Designing a nanobody against a TfoX/Sxy family protein

How can a binder cover oily side chains without stranding the polar groups beside them? That is the problem at this site on a TfoX/Sxy family protein from Luteimonas, where aromatic rings and methionines lie among charged residues and backbone groups. Shielding a ring from water is generally favorable, but a polar group buried along with it needs a new hydrogen-bonding partner.

The target, possibly one domain of the full protein: MRTNDNEFLRFVFEQLSALPDLSAADFFGGTGIKAGTAMFAMIMDGTLYFATDEASRQEYVAFGSRRFSYRTKSRLVETKFFEVPAEVLDDRERLAEFAKCAIAVVQATSHARTRGRRKQEG

The starting nanobody: QVKLEESGGGLVQAGGSLRLSCAASERTSSILIMAWFRQAPGAEREFVAVISLEIGMTYYADSVKGRFTISRDNAKVTVYLQMNNLKREDTAVYFCAVNEGGFSTRSVNAKWYWGQGTQVTVSS

Folding the sequences together gives this model.
Amino acid sequence: MRTNDNEFLRFVFEQLSALPDLSAADFFGGTGIKAGTAMFAMIMDGTLYFATDEASRQEYVAFGSRRFSYRTKSRLVETKFFEVPAEVLDDRERLAEFAKCAIAVVQATSHARTRGRRKQEG
Amino acid sequence: QVKLEESGGGLVQAGGSLRLSCAASERTSSILIMAWFRQAPGAEREFVAVISLEIGMTYYADSVKGRFTISRDNAKVTVYLQMNNLKREDTAVYFCAVNEGGFSTRSVNAKWYWGQGTQVTVSS
């Protein structure tokens, strides 16, 4: 189980080798992938997902990608993470473009949460 | 350094409920996981529950599953522990913890930042 996750993780990192400052850590039975401090991707049950916003999600939907979702006892929880299409995963250049977009999505969210140091413009 | 402010502990009769809260200071982008642990007198600190701030996934210790619910506030770095059907064995100091490494782990030996703890006492 974890051996298979390690092999797929190595493949994903190889495909993303043009991107700097990537790291991975265990994340709820899967793997979270960060650029710097921001988690833009995850591997869950052998599938790679990237973070999306409303704009970037449209392309994933056009590919037929599924949203990462999970069921609690009372409801289905839907996340902003969408399956990276197989065609994209196999194409380093396209994967890097999708990854850069996902990084921008999570960085924008992070900056909104932590903007307390930016000065007001009068 | 992150600061954790815990609240909601107290004395409650068996079968009753309490709600614990933990607010973390300002580092929301680097805090991915928050957890509750507990320590009874003379015992080792043990895992209770953990939640991802990004996607809301949770894990629970078997001893509390079905009775306790961890949840988050979407707008803040704050988590709650709703404790229902409390039993005498739930008596402990409850610690909030954060992990900046993006870890989901039940081990007390992982690199957690710990709160000061809040006492929960369940009387018969």

Every structure and binding effect described here is a computer prediction, with no measurement behind it. Residues are numbered sequentially along each chain, without an antibody numbering scheme, and CDR1, CDR2 and CDR3 are the nanobody's binding loops. Each variant is made from the running best, initially the starting nanobody, and compared with it.

1. What does S104L do in CDR3, where the binder's serine rests against target F27 and F28 and forms a hydrogen bond with the backbone of F28? Predicted affinity decreases sharply, and the starting design remains the running best. The variant cannot be placed reliably on the target, so its contacts are unknown. Leucine might seem a natural neighbor for aromatic rings, but its side chain cannot form hydrogen bonds, and this spot may need one that can.

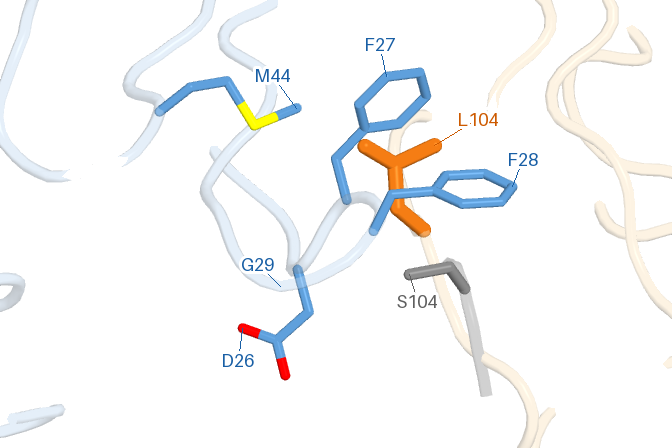
Binder S104L, overlaid on the earlier pose near target D26, F27, F28 and G29, with the old side chain gray, the new one orange and target residues blue. In every panel, a dashed line is a polar contact in that particular model; only those that persist from model to model count as bonds in the text.

2. Binder S52, in CDR2, also lies against target F27 and F28, so what follows from S52Q? The modelled interaction gets much weaker, and serine stays. No dependable binding geometry emerges. Glutamine is polar like serine but considerably longer, which suggests that there is little spare room beside the rings.

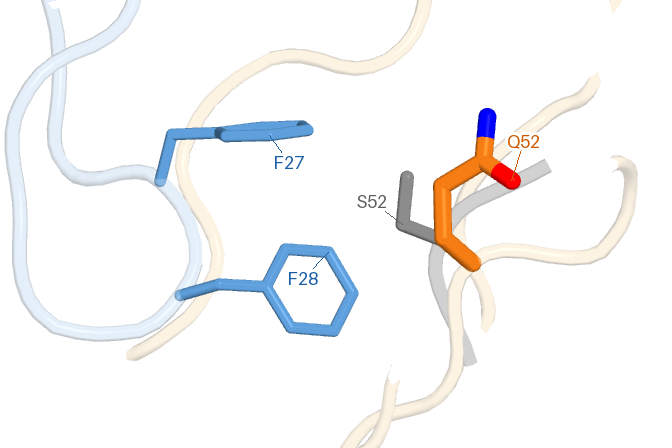
Binder S52Q beside target F27 and F28.

3. How does S104R fare in place of the binder serine that touches target F27 and F28 and bonds to the F28 backbone? It is predicted to diminish binding, though less severely than leucine, and is dropped. Its placement is again uncertain. Arginine can donate hydrogen bonds, but its charged group sits at the end of a long chain, perhaps too far out to serve a partner so close by.

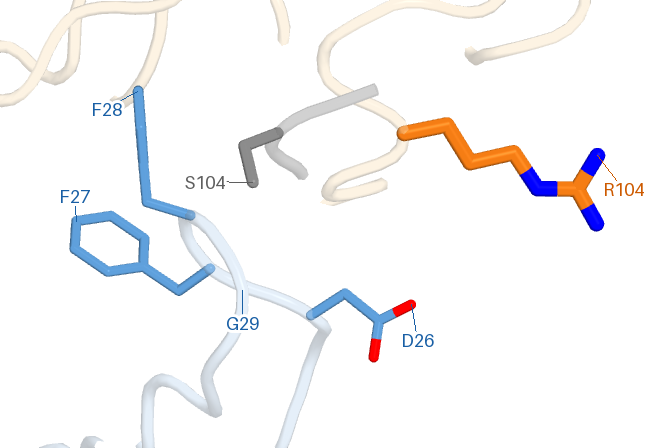
Binder S104R, overlaid on the earlier pose near target D26, F27, F28 and G29.

4. What happens when I33M, S52D, G56E and T58P arrive together? In the binder, I33 of CDR1 and S52 contact target F27 and F28, the backbone of G56 bonds to target Y70, and T58 only grazes F28. The combination is predicted to be very damaging and is discarded. It yields no trustworthy structure, and no single replacement can be blamed. Acidic groups near aromatic rings could be costly to bury, and proline could distort CDR2.

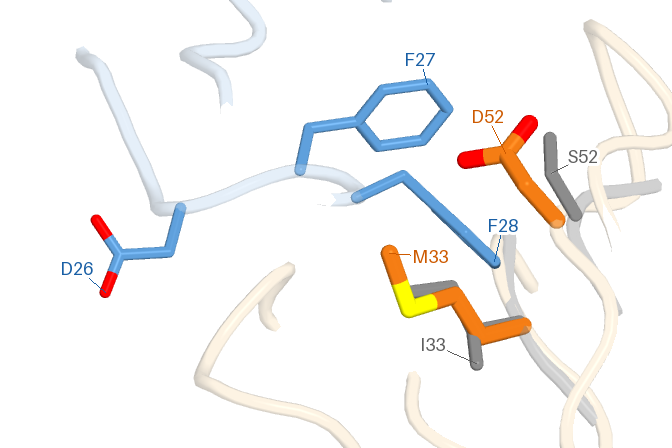
Binder S52D and I33M, overlaid on the earlier pose near target D26, F27 and F28.

5. Binder F103, in CDR3, makes only glancing contact with target D26; what is the effect of F103T? Predicted affinity decreases, so phenylalanine is retained. The model settles on no clear arrangement, and so faint an original contact does not explain the loss. One possibility is that a large aromatic side chain helps hold CDR3 in shape.

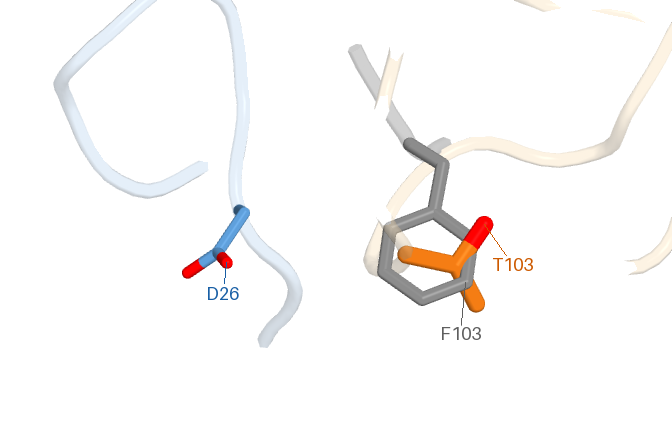
Binder F103T, overlaid on the earlier pose near target D26.

6. What comes of M57R, at a CDR2 methionine that nestles among target F28, F68 and Y70 while its backbone bonds to Y70? Computed binding falls steeply, and the running best is unchanged. The complex is too uncertain to show new contacts. Both side chains are long and flexible, but arginine brings a charge into an aromatic cluster that probably suits the shape and nonpolar character of methionine.

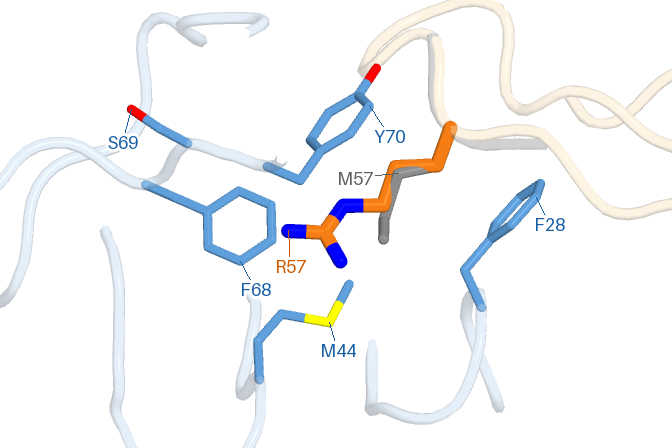
Binder M57R with target F28, M44, F68 and Y70.

7. And what of I51T, at a CDR2 residue that just brushes target F28? The modelled interaction becomes far weaker, and the replacement is set aside. There is no credible pose to inspect, and the old contact is too slight to account for the result. Isoleucine here usually points into a nanobody's core, so the smaller, more polar threonine may loosen the support for CDR2.

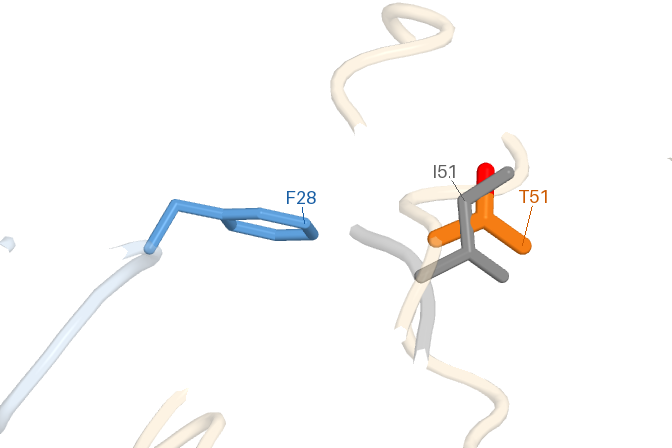
Binder I51T near target F28.

8. How does the binder respond to G56V, Y59H, G101W and S104V in combination? Its G56 backbone bonds to target Y70, while Y59 leans on target F28 and bonds to the backbone of F28 and G29. Binder G101 lightly touches target A25 and K34, and S104 meets F27 and F28, bonding to the F28 backbone. The set is predicted to diminish binding greatly, and none of it is kept. The binding mode is unresolved. Replacing glycines could crowd or strain the loops, and valine lacks the hydroxyl of S104, but these effects cannot be separated.

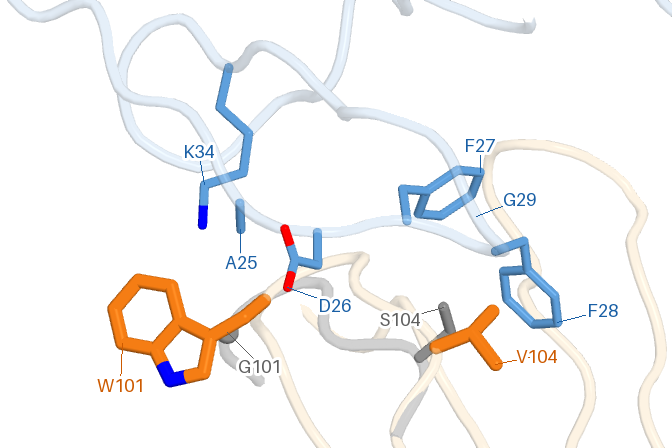
Binder G101W and S104V, overlaid on the earlier pose near target A25, D26, F27, F28 and K34.

9. Where do T28D, M57L, T58M and S104R lead? Binder T28, in CDR1, skims target T114, and binder T58 skims target F28. The binder's M57 sits among target F28, F68 and Y70 with a backbone bond to Y70, and its S104 lies against F27 and F28 with a bond to the F28 backbone. Predicted affinity drops a long way, leaving the starting design in place. The variant has no reliable docked position. S104R is unfavorable alone and probably contributes, while the deeper loss here suggests a further cost among the other replacements.

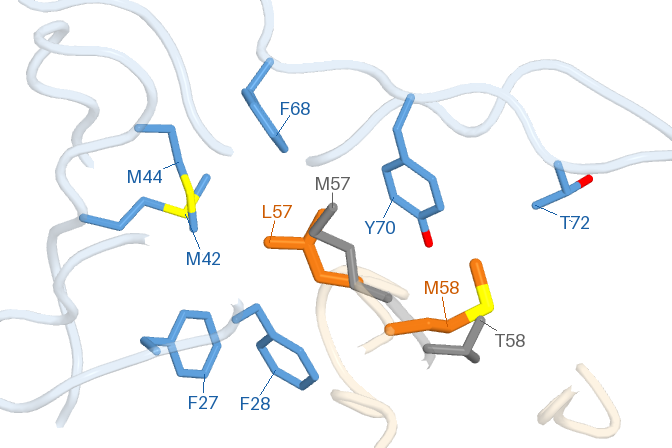
Binder M57L and T58M with target F28, M42, M44, F68 and Y70.

10. What results from S29D, F103W, S104N and T105R together? Binder S29 touches and hydrogen-bonds to target S110, F103 grazes target D26, S104 contacts target F27 and F28 and bonds to the F28 backbone, and T105 has no lasting partner. Predicted affinity increases greatly, and this variant becomes the running best. Binder W103 now lies against target F28, and its backbone pairs with the backbone of D26 and F28. Binder N104 rests against D26 and hydrogen-bonds to it. The binder's D29 only brushes target T37 and S110, R105 finds no steady partner, and Y59 loses its hold on target F28 and G29. The gain plausibly comes from CDR3 fastening along the target's strand, although no replacement is tested alone.

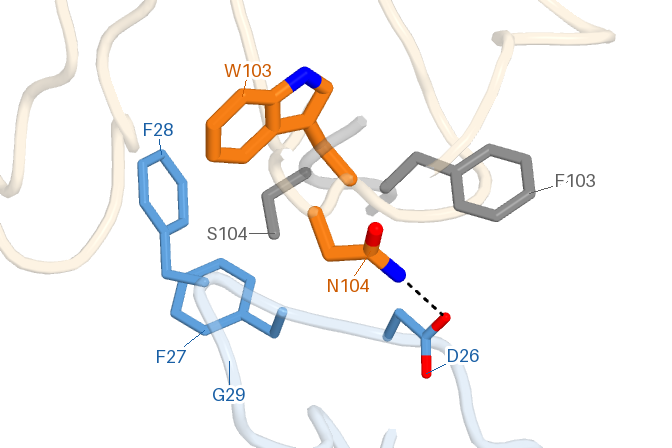
Binder F103W and S104N with target D26, F27, F28 and G29.

11. Binder L32, in CDR1, now rests on target M39, so how does L32S compare? The modelled interaction gets stronger, and the serine is carried forward. S32 forms a hydrogen bond with target K34, while the salt bridge between binder E54 and target K80 disappears. A small polar residue seems to suit the neighborhood of this lysine well enough to outweigh both the lost bridge and leucine's nonpolar contact.

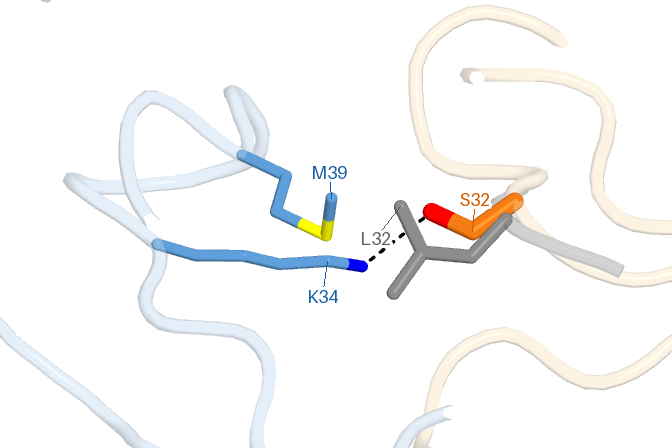
Binder L32S with target K34 and M39.

12. What is the joint effect of D29L, E54H, I55T and G56T? Binder D29 is in light contact with target T37, S110 and T114, and E54 lies against target M39. Binder I55 fits among target F27, Y70, T79 and F81, and the backbones of I55 and G56 both bond to Y70. These replacements are predicted to be highly damaging, so the L32S design stands. No convincing complex is obtained. Threonine would fill the aromatic surroundings of position 55 less well and could strain the loop at position 56, though any of the replacements may be responsible.

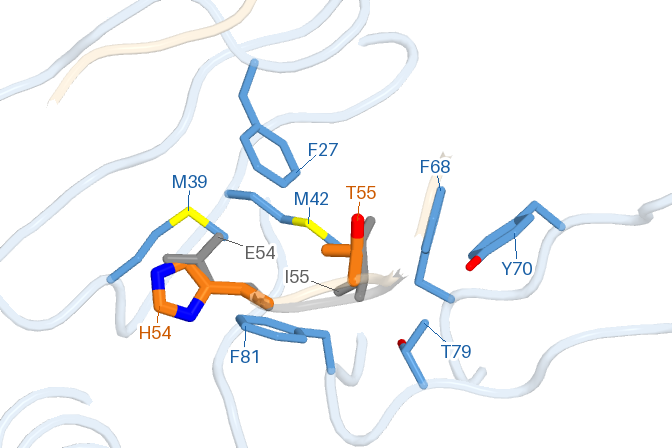
Binder I55T and E54H, overlaid on the earlier pose near target F27, M39, Y70, T79 and F81.

13. What does I33F bring, where the binder's isoleucine lies against target F27 and F28? It is predicted to boost binding and joins the running best. The new ring touches the same phenylalanines. Binder N104 gains contact with target F28, while binder V50 loses it. A broad aromatic face probably covers the target's rings more fully than isoleucine does.

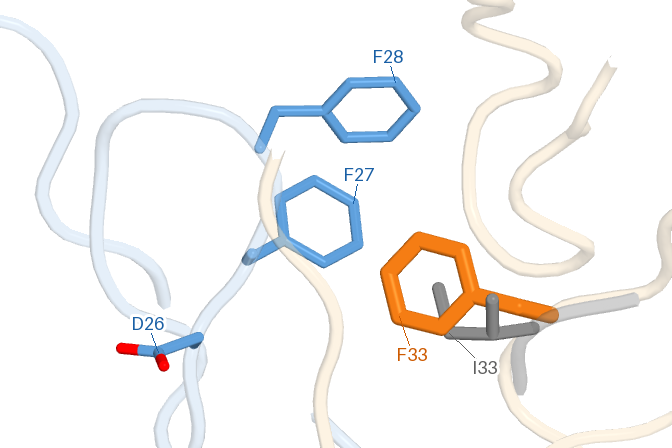
Binder I33F with target D26, F27 and F28.

14. The backbone of binder T28 now bonds to target R113; what happens with T28L? Predicted affinity decreases, and threonine is kept. L28 has no persistent target contact, and the nanobody shifts, letting its E54 regain the salt bridge with target K80 and touch target F81. Those gains apparently do not compensate. Although the lost bond uses the backbone, the threonine side chain may help position it.

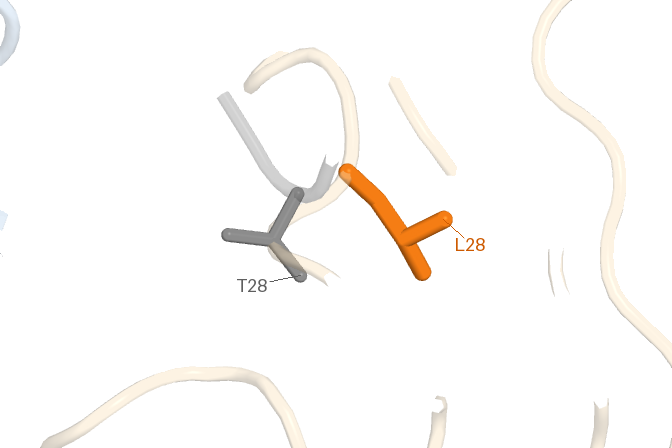
Binder T28L, with no target residue near enough to be drawn.

15. How does G102Y play out, at a CDR3 glycine in faint contact with target A25 and D26? The modelled interaction gets very much weaker, and glycine stays. The variant's position on the target is undetermined. Tyrosine may be too bulky so close to the strand, or may prevent a backbone shape that the neighboring binder W103 needs.

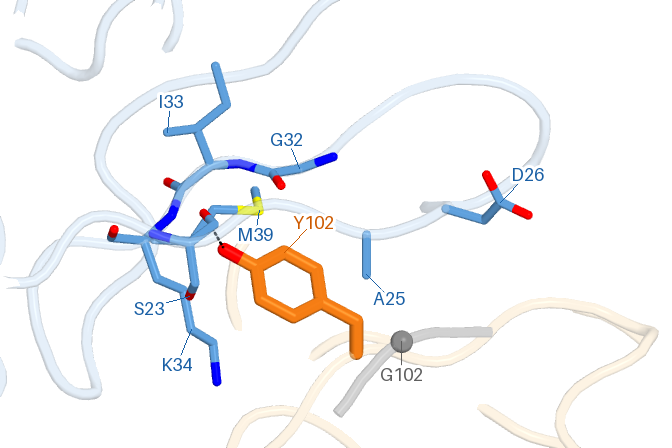
Binder G102Y, overlaid on the earlier pose near target A25, D26, K34 and M39.

The best design overall is the one from variant 13, carrying S29D, L32S, I33F, F103W, S104N and T105R. Its predicted binding is far stronger than that of the starting nanobody, and its interface is modelled with confidence.

Its sequence: QVKLEESGGGLVQAGGSLRLSCAASERTDSISFMAWFRQAPGAEREFVAVISLEIGMTYYADSVKGRFTISRDNAKVTVYLQMNNLKREDTAVYFCAVNEGGWNRRSVNAKWYWGQGTQVTVSS

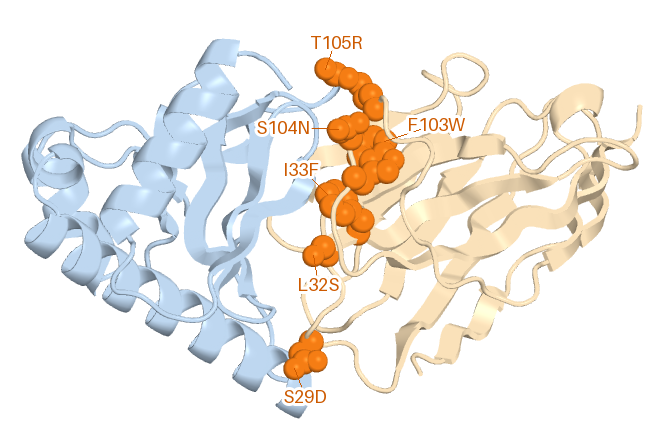
The final complex, with the target pale blue, the binder pale orange and side chains that differ from the start shown as orange spheres.

What does this target want from a binder? The predictions favor close, mostly nonpolar cover for its aromatic residues. Target F27 and F28 are met by an aromatic ring at binder position 33 and a small serine at 52, with W103 also against F28. Hydrophobic I55 and M57 of the binder reach target F68 and Y70, with I55 extending to T79 and F81, and the backbone of binder residues 55 to 57 bonds to Y70.

Around this patch, the predictions favor well-placed hydrogen bonds. The binder's W103 backbone pairs with target D26 and F28, its compact polar N104 bonds to D26, and its S32 side chain and E100 backbone engage target K34. The backbone of binder T28 and D29 holds target R113. Support for W103 and N104 comes from a combined replacement, whereas S32 and F33 are each favored individually.

The predictions argue against leucine or arginine at binder position 104, glutamine at 52, arginine at 57, threonine at 51 or 103, leucine at 28 and tyrosine at 102. They also counsel care with residues that hardly contact the target, since these may shape the loops that do.